# Design review: a nanobody against a PilZ domain-containing protein

Target, a PilZ domain-containing protein: MSTQRKEPRKKLMAFTPVYDLRHKTLLGFVSDLTMKGAMVIGEKSVEVEKHFILGIEFPEAPPTMSATRIVVPARVAWCRQEEGPQNFNIGFEFTEVSAENGAVVEAVLARYQFRSVLDKSDLES

Starting nanobody, numbered sequentially: QVQLVESGGGLVQTGDSLRLSCAASGRTLSTYMLGWFRQAPGKERELVAAIDWSDGSTYYADFAKGRFTISRDNAKNMLYLRMSSLKPEDTAVYYCAARRLYREGGGTLGSLYWGQGTQVTVSS

Co-folded model of the target and the binder:
Amino acid sequence: MSTQRKEPRKKLMAFTPVYDLRHKTLLGFVSDLTMKGAMVIGEKSVEVEKHFILGIEFPEAPPTMSATRIVVPARVAWCRQEEGPQNFNIGFEFTEVSAENGAVVEAVLARYQFRSVLDKSDLES
Amino acid sequence: QVQLVESGGGLVQTGDSLRLSCAASGRTLSTYMLGWFRQAPGKERELVAAIDWSDGSTYYADFAKGRFTISRDNAKNMLYLRMSSLKPEDTAVYYCAARRLYREGGGTLGSLYWGQGTQVTVSS
Repeated sequence: MSTQRKEPRKKLMAFTPVYDLRHKTLLGFVSDLTMKGAMVIGEKSVEVEKHFILGIEFPEAPPTMSATRIVVPARVAWCRQEEGPQNFNIGFEFTEVSAENGAVVEAVLARYQFRSVLDKSDLES
Repeated sequence: QVQLVESGGGLVQTGDSLRLSCAASGRTLSTYMLGWFRQAPGKERELVAAIDWSDGSTYYADFAKGRFTISRDNAKNMLYLRMSSLKPEDTAVYYCAARRLYREGGGTLGSLYWGQGTQVTVSS
């Protein structure tokens, strides 16, 4: 019954893995998610404008859904190094969102709120 | 910076129990989520369990529910994973991970840290 506190639901979503399905590698974890794209933090930089087939696996599916994973084509819109080596924040734009994937993302967003509040001064430091 | 060091892995038999430990240092963990991941040969690294360091809320992958227990010791900055009823398919390198969830004092949101891993091998 502790799920109604101010922030707890979003905390597990911090370990929502994002895979490069073509090369079968872990790209990182979701920092933010919208109907149009995702921010991912990972250990390696990626080339801007490169295209991926992303697998995003949600550890806690909404009760009305049987699938906890979506497969979505995406383009790298930007990539920035965070603090220290091997910490990169990657902005993906989904290039196609099927009705099925859209429904999953919407259900996840209704249950969890990802927060991508980045202070620009921290990013420019 | 957060530093993570795993220990407690080894060779065990099907049905055995094993407790993994992860020592965390370098920062106060109150704004972090910590977790265990595993990677079997030829497979992608996958979440096993996670815990919010501030309030102790826990989360488990489906395969871990009922067999694995994540816990912490705030005073010692230790993360634990107790694994019971082990199966050969649990054979993997187990990694401790930490990810910053909340901004505090200008810190970078989303910082991600990994330990070096500890091998668990379950024989049939």

All structures and binding outcomes here are computed predictions, with no measurements behind them.

## 1. A98L and T108I

This CDR3 pair ranked better than the start and became the incumbent. The nanobody shifted, and position 108 left target E83 for D32 and M39, the latter a natural partner for isoleucine. Binder L98 made no lasting contact, though neither mutation was tested alone.

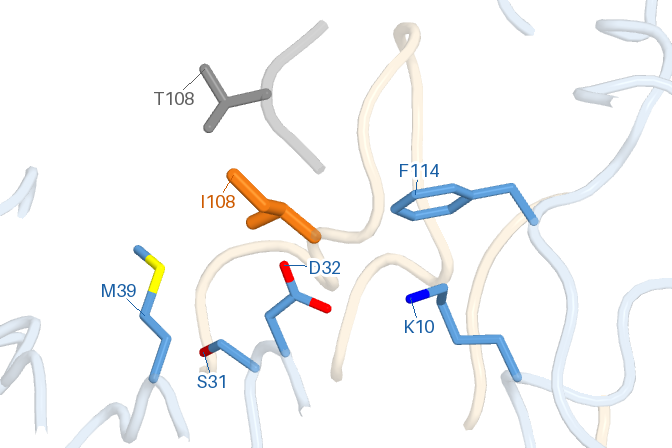
T108I near target D32 and M39, with the old binder overlaid on the new pose (old side chain gray, new orange, target blue). The close-ups each come from a single predicted structure, whose polar contacts are dashed; the text follows the consensus of the predictions, so the two can differ.

## 2. R99I and L101Y

With R99I and L101Y in CDR3, computed binding went up, and both were kept. Binder R99 had hydrogen-bonded to target A14, V30 and S31; in a shifted pose, I99 lay against F15, F29 and I41, a hydrophobic patch that plausibly suited it better. Position 101 exchanged target K11 for S31, I41 and V117, so either mutation could have helped.

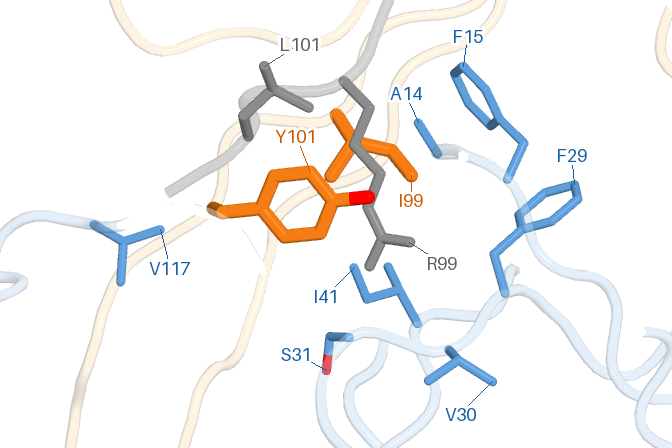
R99I and L101Y with target F15, F29, S31, I41 and V117.

## 3. I108G and L109G

The CDR3 variant I108G/L109G was predicted to bind more weakly and was dropped. In the incumbent, I108 rested on target S31, D32, F114 and V117, and L109 on W78 and N89. The glycines only grazed the target, and the pose moved. Lost packing and a more flexible loop were both plausible costs.

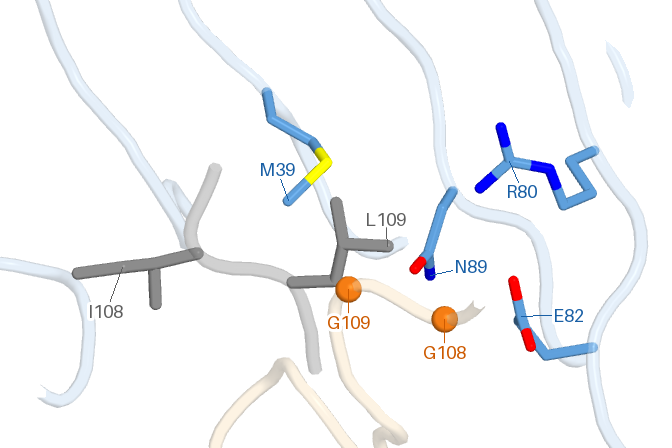
I108G and L109G near target M39, R80 and N89, with the old binder overlaid on the new pose.

## 4. G110L and Y113N

G110L and Y113N, late in CDR3, ranked far lower and were discarded. The backbone of binder G110 had hydrogen-bonded to target N89, while Y113 only brushed N87. Leucine may have crowded a site suited to glycine, but the variant could not be placed reliably, leaving the cause uncertain.

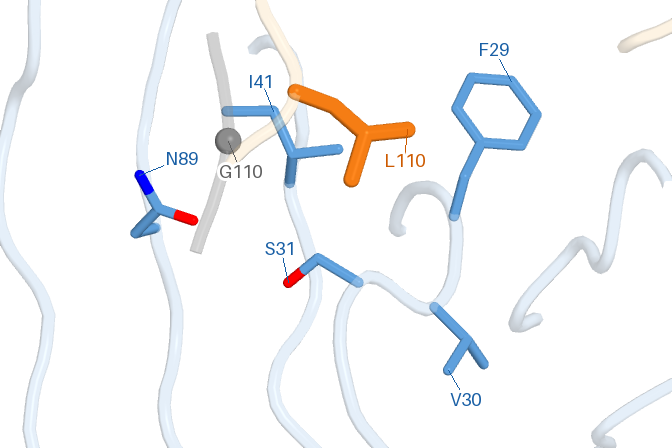
G110L with target F29, S31, I41 and N89.

## 5. L34H and G107D

Combining L34H in CDR1 with G107D in CDR3 left computed binding about level, and the incumbent stayed. Position 34 remained at the fringe of target F15. Binder D107 gained a salt bridge to target R80 and contact with M39, perhaps offset by losses such as the backbone hydrogen bond from binder I108 to target D32.

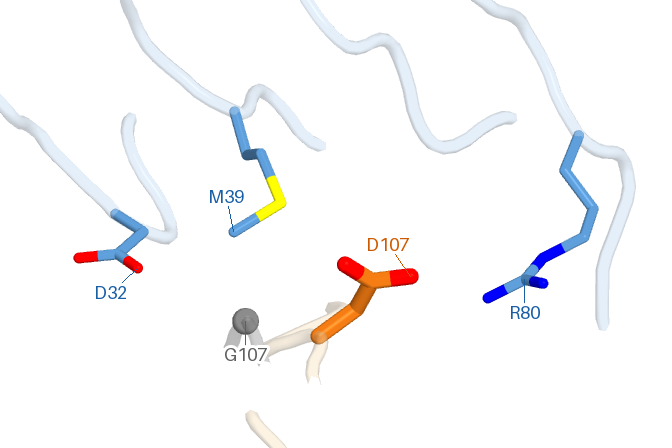
G107D with target D32, M39 and R80.

## 6. I108H and L109T

With I108H and L109T, the modelled interaction got weaker, and neither was retained. Binder H108 preserved the backbone hydrogen bonds to target S31 and D32 but lost packing against S31 and V117. Binder T109 hydrogen-bonded to target N89 but no longer reached W78. A polar contact seemed a poor substitute for hydrophobic coverage here.

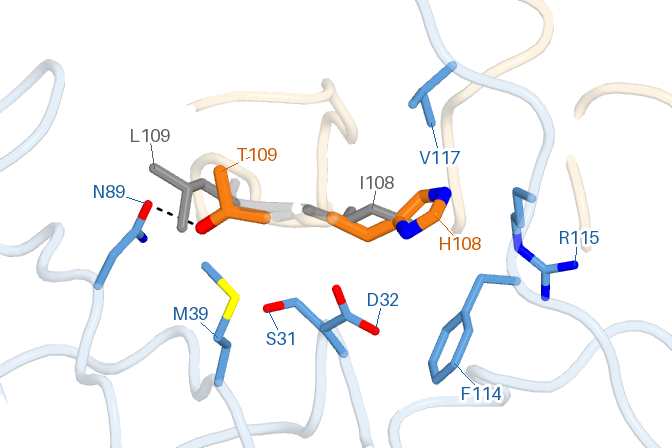
I108H and L109T with target S31, D32, N89 and V117.

## 7. Y101F and Y102D

The CDR3 mutations Y101F and Y102D ranked far worse and were rejected. The pose shifted, and position 101 lost target I41 and V117. Binder Y102 had hydrogen-bonded to target E82 and leaned on K120 and L123, whereas D102 found no stable partner. Aspartate may have been too short, or repelled by E82, but its effect was not isolated.

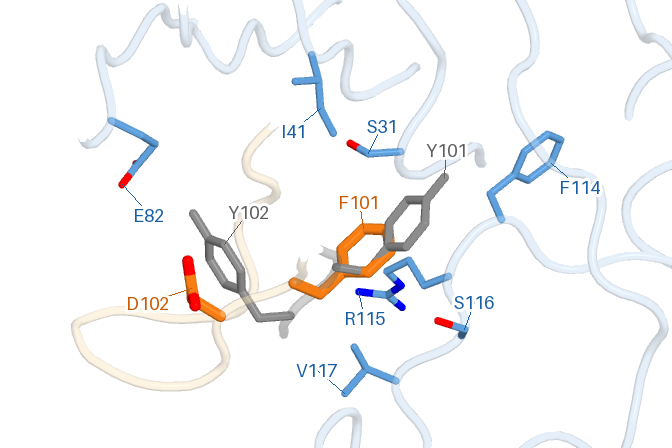
Y101F and Y102D with target S31, I41, E82, R115 and V117.

## 8. R27M and Y101N

Computed binding went down with R27M in CDR1 and Y101N in CDR3, so the incumbent stood. Position 27 had little contact to lose. Binder N101 only skimmed the target where tyrosine had covered S31, I41 and V117, and binder I108 lost its backbone hydrogen bonds. Removal of the aromatic ring was the likelier cause.

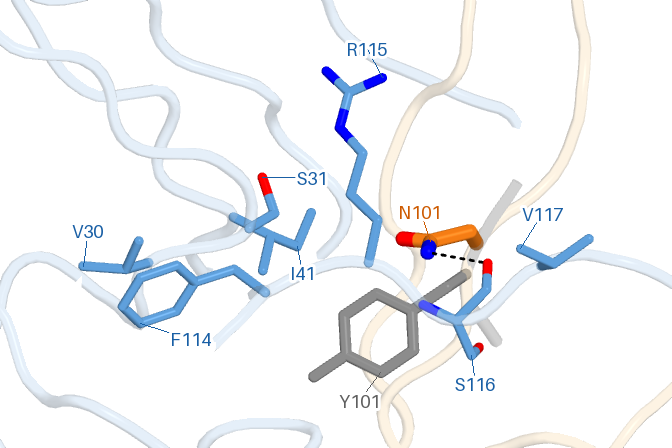
Y101N with target S31, I41, R115 and V117.

## 9. D52L and G107D

D52L in CDR2, paired with G107D, ranked lower and was set aside. Binder L52 touched target L12 but gave up a salt bridge to R115, and the bridge from binder D55 to target K11 also disappeared. Binder D107 again paired with target R80. Because G107D had been tolerated in variant 5, the lost CDR2 charge was the stronger suspect.

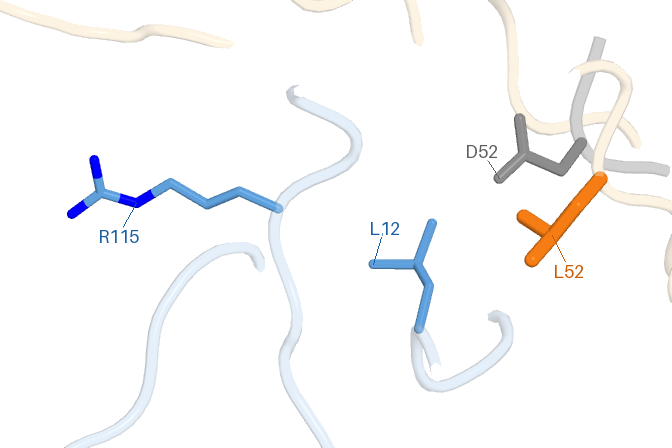
D52L with target L12 and R115.

## 10. I108S and L112Y

This CDR3 pair was predicted to bind much more weakly and was not kept. Binder S108 hydrogen-bonded to target S31 but lost F114 and V117. Binder Y112 retained leucine's contacts with target F29, I41 and N87 and added G42 and E43. Those additions did not rescue the variant; serine may have been too small, tyrosine too bulky, or both.

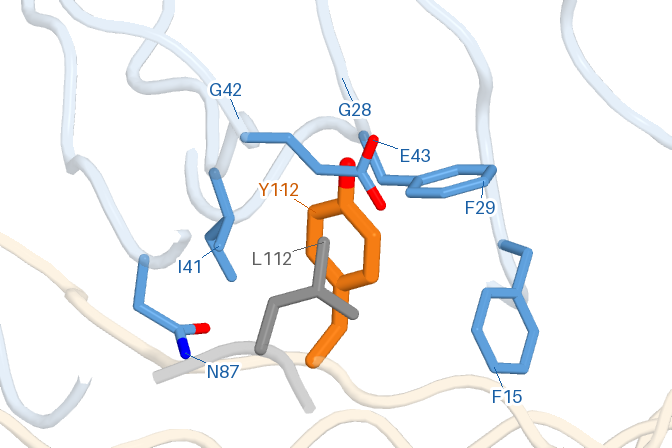
L112Y with target F29, I41, G42, E43 and N87.

## 11. M33N and S111H

With M33N in CDR1 and S111H in CDR3, the modelled interaction got stronger, giving a new incumbent. Binder N33 kept target A14 but released F15, while H111 traded a hydrogen bond to target N87 for packing against E82. Elsewhere, binder W53 gained target S116 and L118. The local exchanges did not clearly explain the improvement.

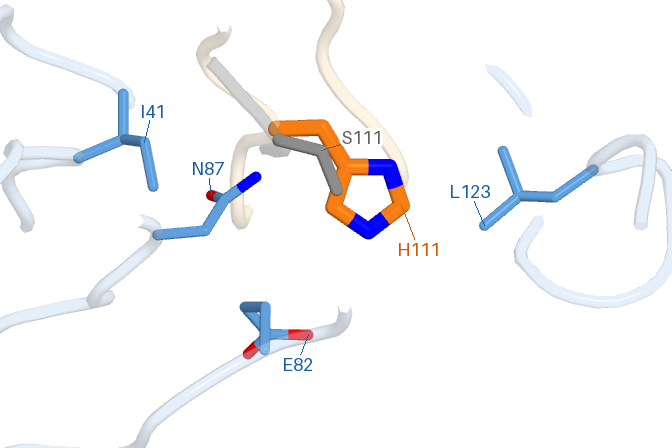
S111H with target E82 and N87.

## 12. I108T and H111S

The reversions I108T and H111S ranked about the same as the incumbent, which was retained. Binder T108 lost target V117 but made backbone hydrogen bonds to both S31 and D32; binder S111 gave up target E82. Threonine, branched like isoleucine, apparently sufficed in this setting, and histidine did not seem essential.

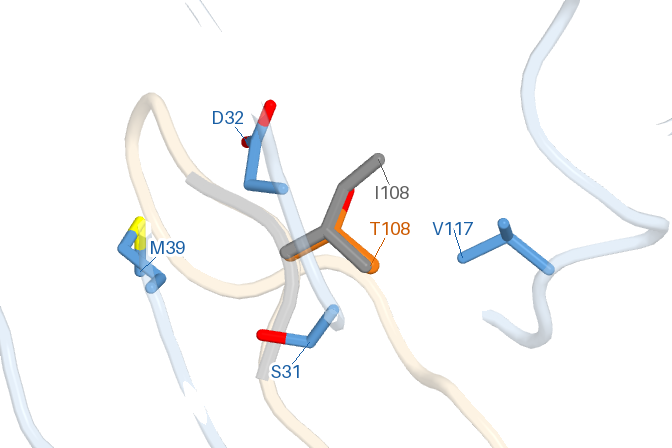
I108T with target S31, D32 and V117.

## 13. R27G and I99V

R27G and I99V made little difference to computed binding and were not adopted. Binder R27 had by now formed a salt bridge with target E83, which glycine removed. Binder V99 held target F15 and gained A14 while losing F29 and I41. The bridge appeared dispensable, and a smaller hydrophobic residue tolerable at 99.

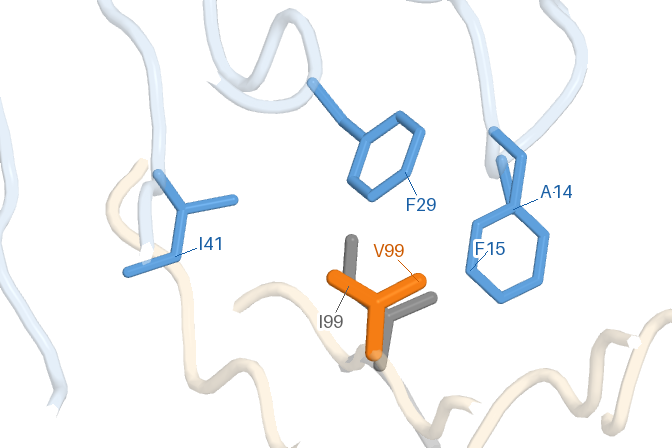
I99V with target A14, F15, F29 and I41.

## 14. N33K and L109M

Computed binding fell sharply with N33K and L109M, and the incumbent remained. Binder K33 reached target L12 and F15 and hydrogen-bonded to the backbones of M13 and F114, while binder M109 kept target W78 and N89 but lost M39. The pose shifted, possibly to accommodate the long lysine, though either mutation could have been responsible.

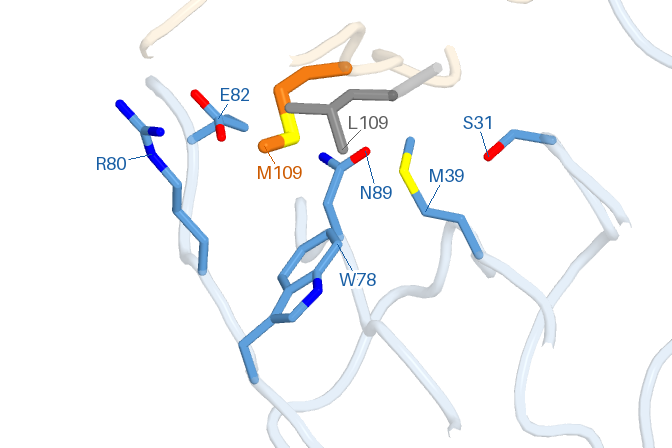
L109M with target M39, W78 and N89.

## 15. D55Y and L112H

D55Y in CDR2 with L112H in CDR3 ranked far worse and was discarded. Binder D55 had formed a salt bridge with target K11, and L112 had nestled against target F29, I41 and G42. Losing the charge or making that hydrophobic contact more polar could have hurt, but no dependable model of the complex emerged to support either reading.

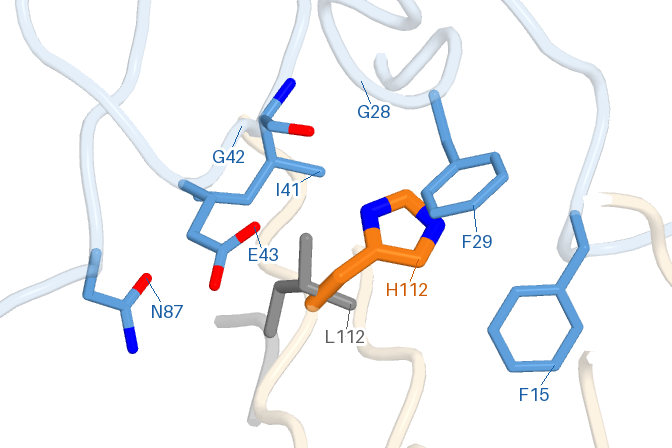
L112H near target F29, I41 and G42, with the variant overlaid on the incumbent's pose.

## 16. T31D and R103Y

T31D in CDR1 and R103Y in CDR3 left the ranking essentially unchanged and were not carried forward. Binder D31 made firmer contact with target L118. Binder Y103 added target V117 and kept the backbone hydrogen bond to L118, though not to K120. Reliance on the main chain may explain the tolerance at 103.

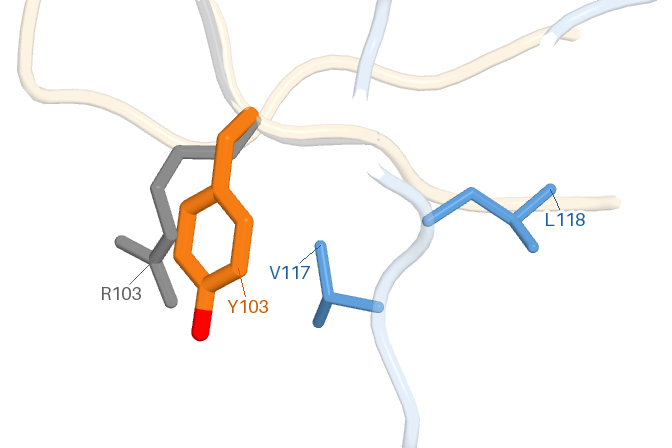
R103Y with target V117 and L118.

## Final design

Variant 11 was the best overall, carrying M33N, A98L, R99I, L101Y, T108I and S111H. It ranked far above the start, and its interface was predicted with confidence.

Final sequence: QVQLVESGGGLVQTGDSLRLSCAASGRTLSTYNLGWFRQAPGKERELVAAIDWSDGSTYYADFAKGRFTISRDNAKNMLYLRMSSLKPEDTAVYYCALIRYYREGGGILGHLYWGQGTQVTVSS

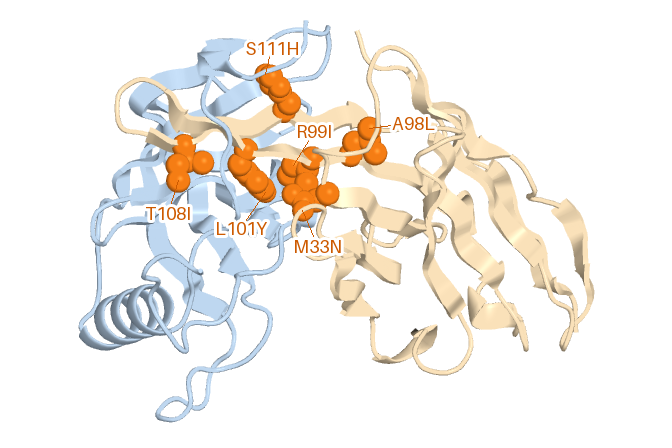
The final complex, with the target pale blue, the binder pale orange and the mutated side chains as orange spheres.

## What this target wants

The predictions favored hydrophobic CDR3 packing: a branched aliphatic residue at binder 99 against target F15, L109 against target M39 and W78, and L112 against target F29 and I41. Framework F37, L47 and W114 helped cover target F15 and F29. Isoleucine or threonine served at binder 108, beside target S31 and D32.

Polar contacts surrounded this core. In the final model, binder Y101 hydrogen-bonded to the backbone of target A14 and V30, Y102 to target R80 and E82, and G110 to target N89. Acidic binder residues met basic target ones: D52 and D55 paired with K11, and E104 with R80 and K120.

The predictions disfavored variants that replaced Y101, Y102, L109, G110 or L112, removed a CDR2 acid, put glycine, serine or histidine at 108, or put lysine at 33. Binder positions 27, 31, 103 and 111 looked more permissive. Since every variant paired two mutations, these single-position preferences remain inferences.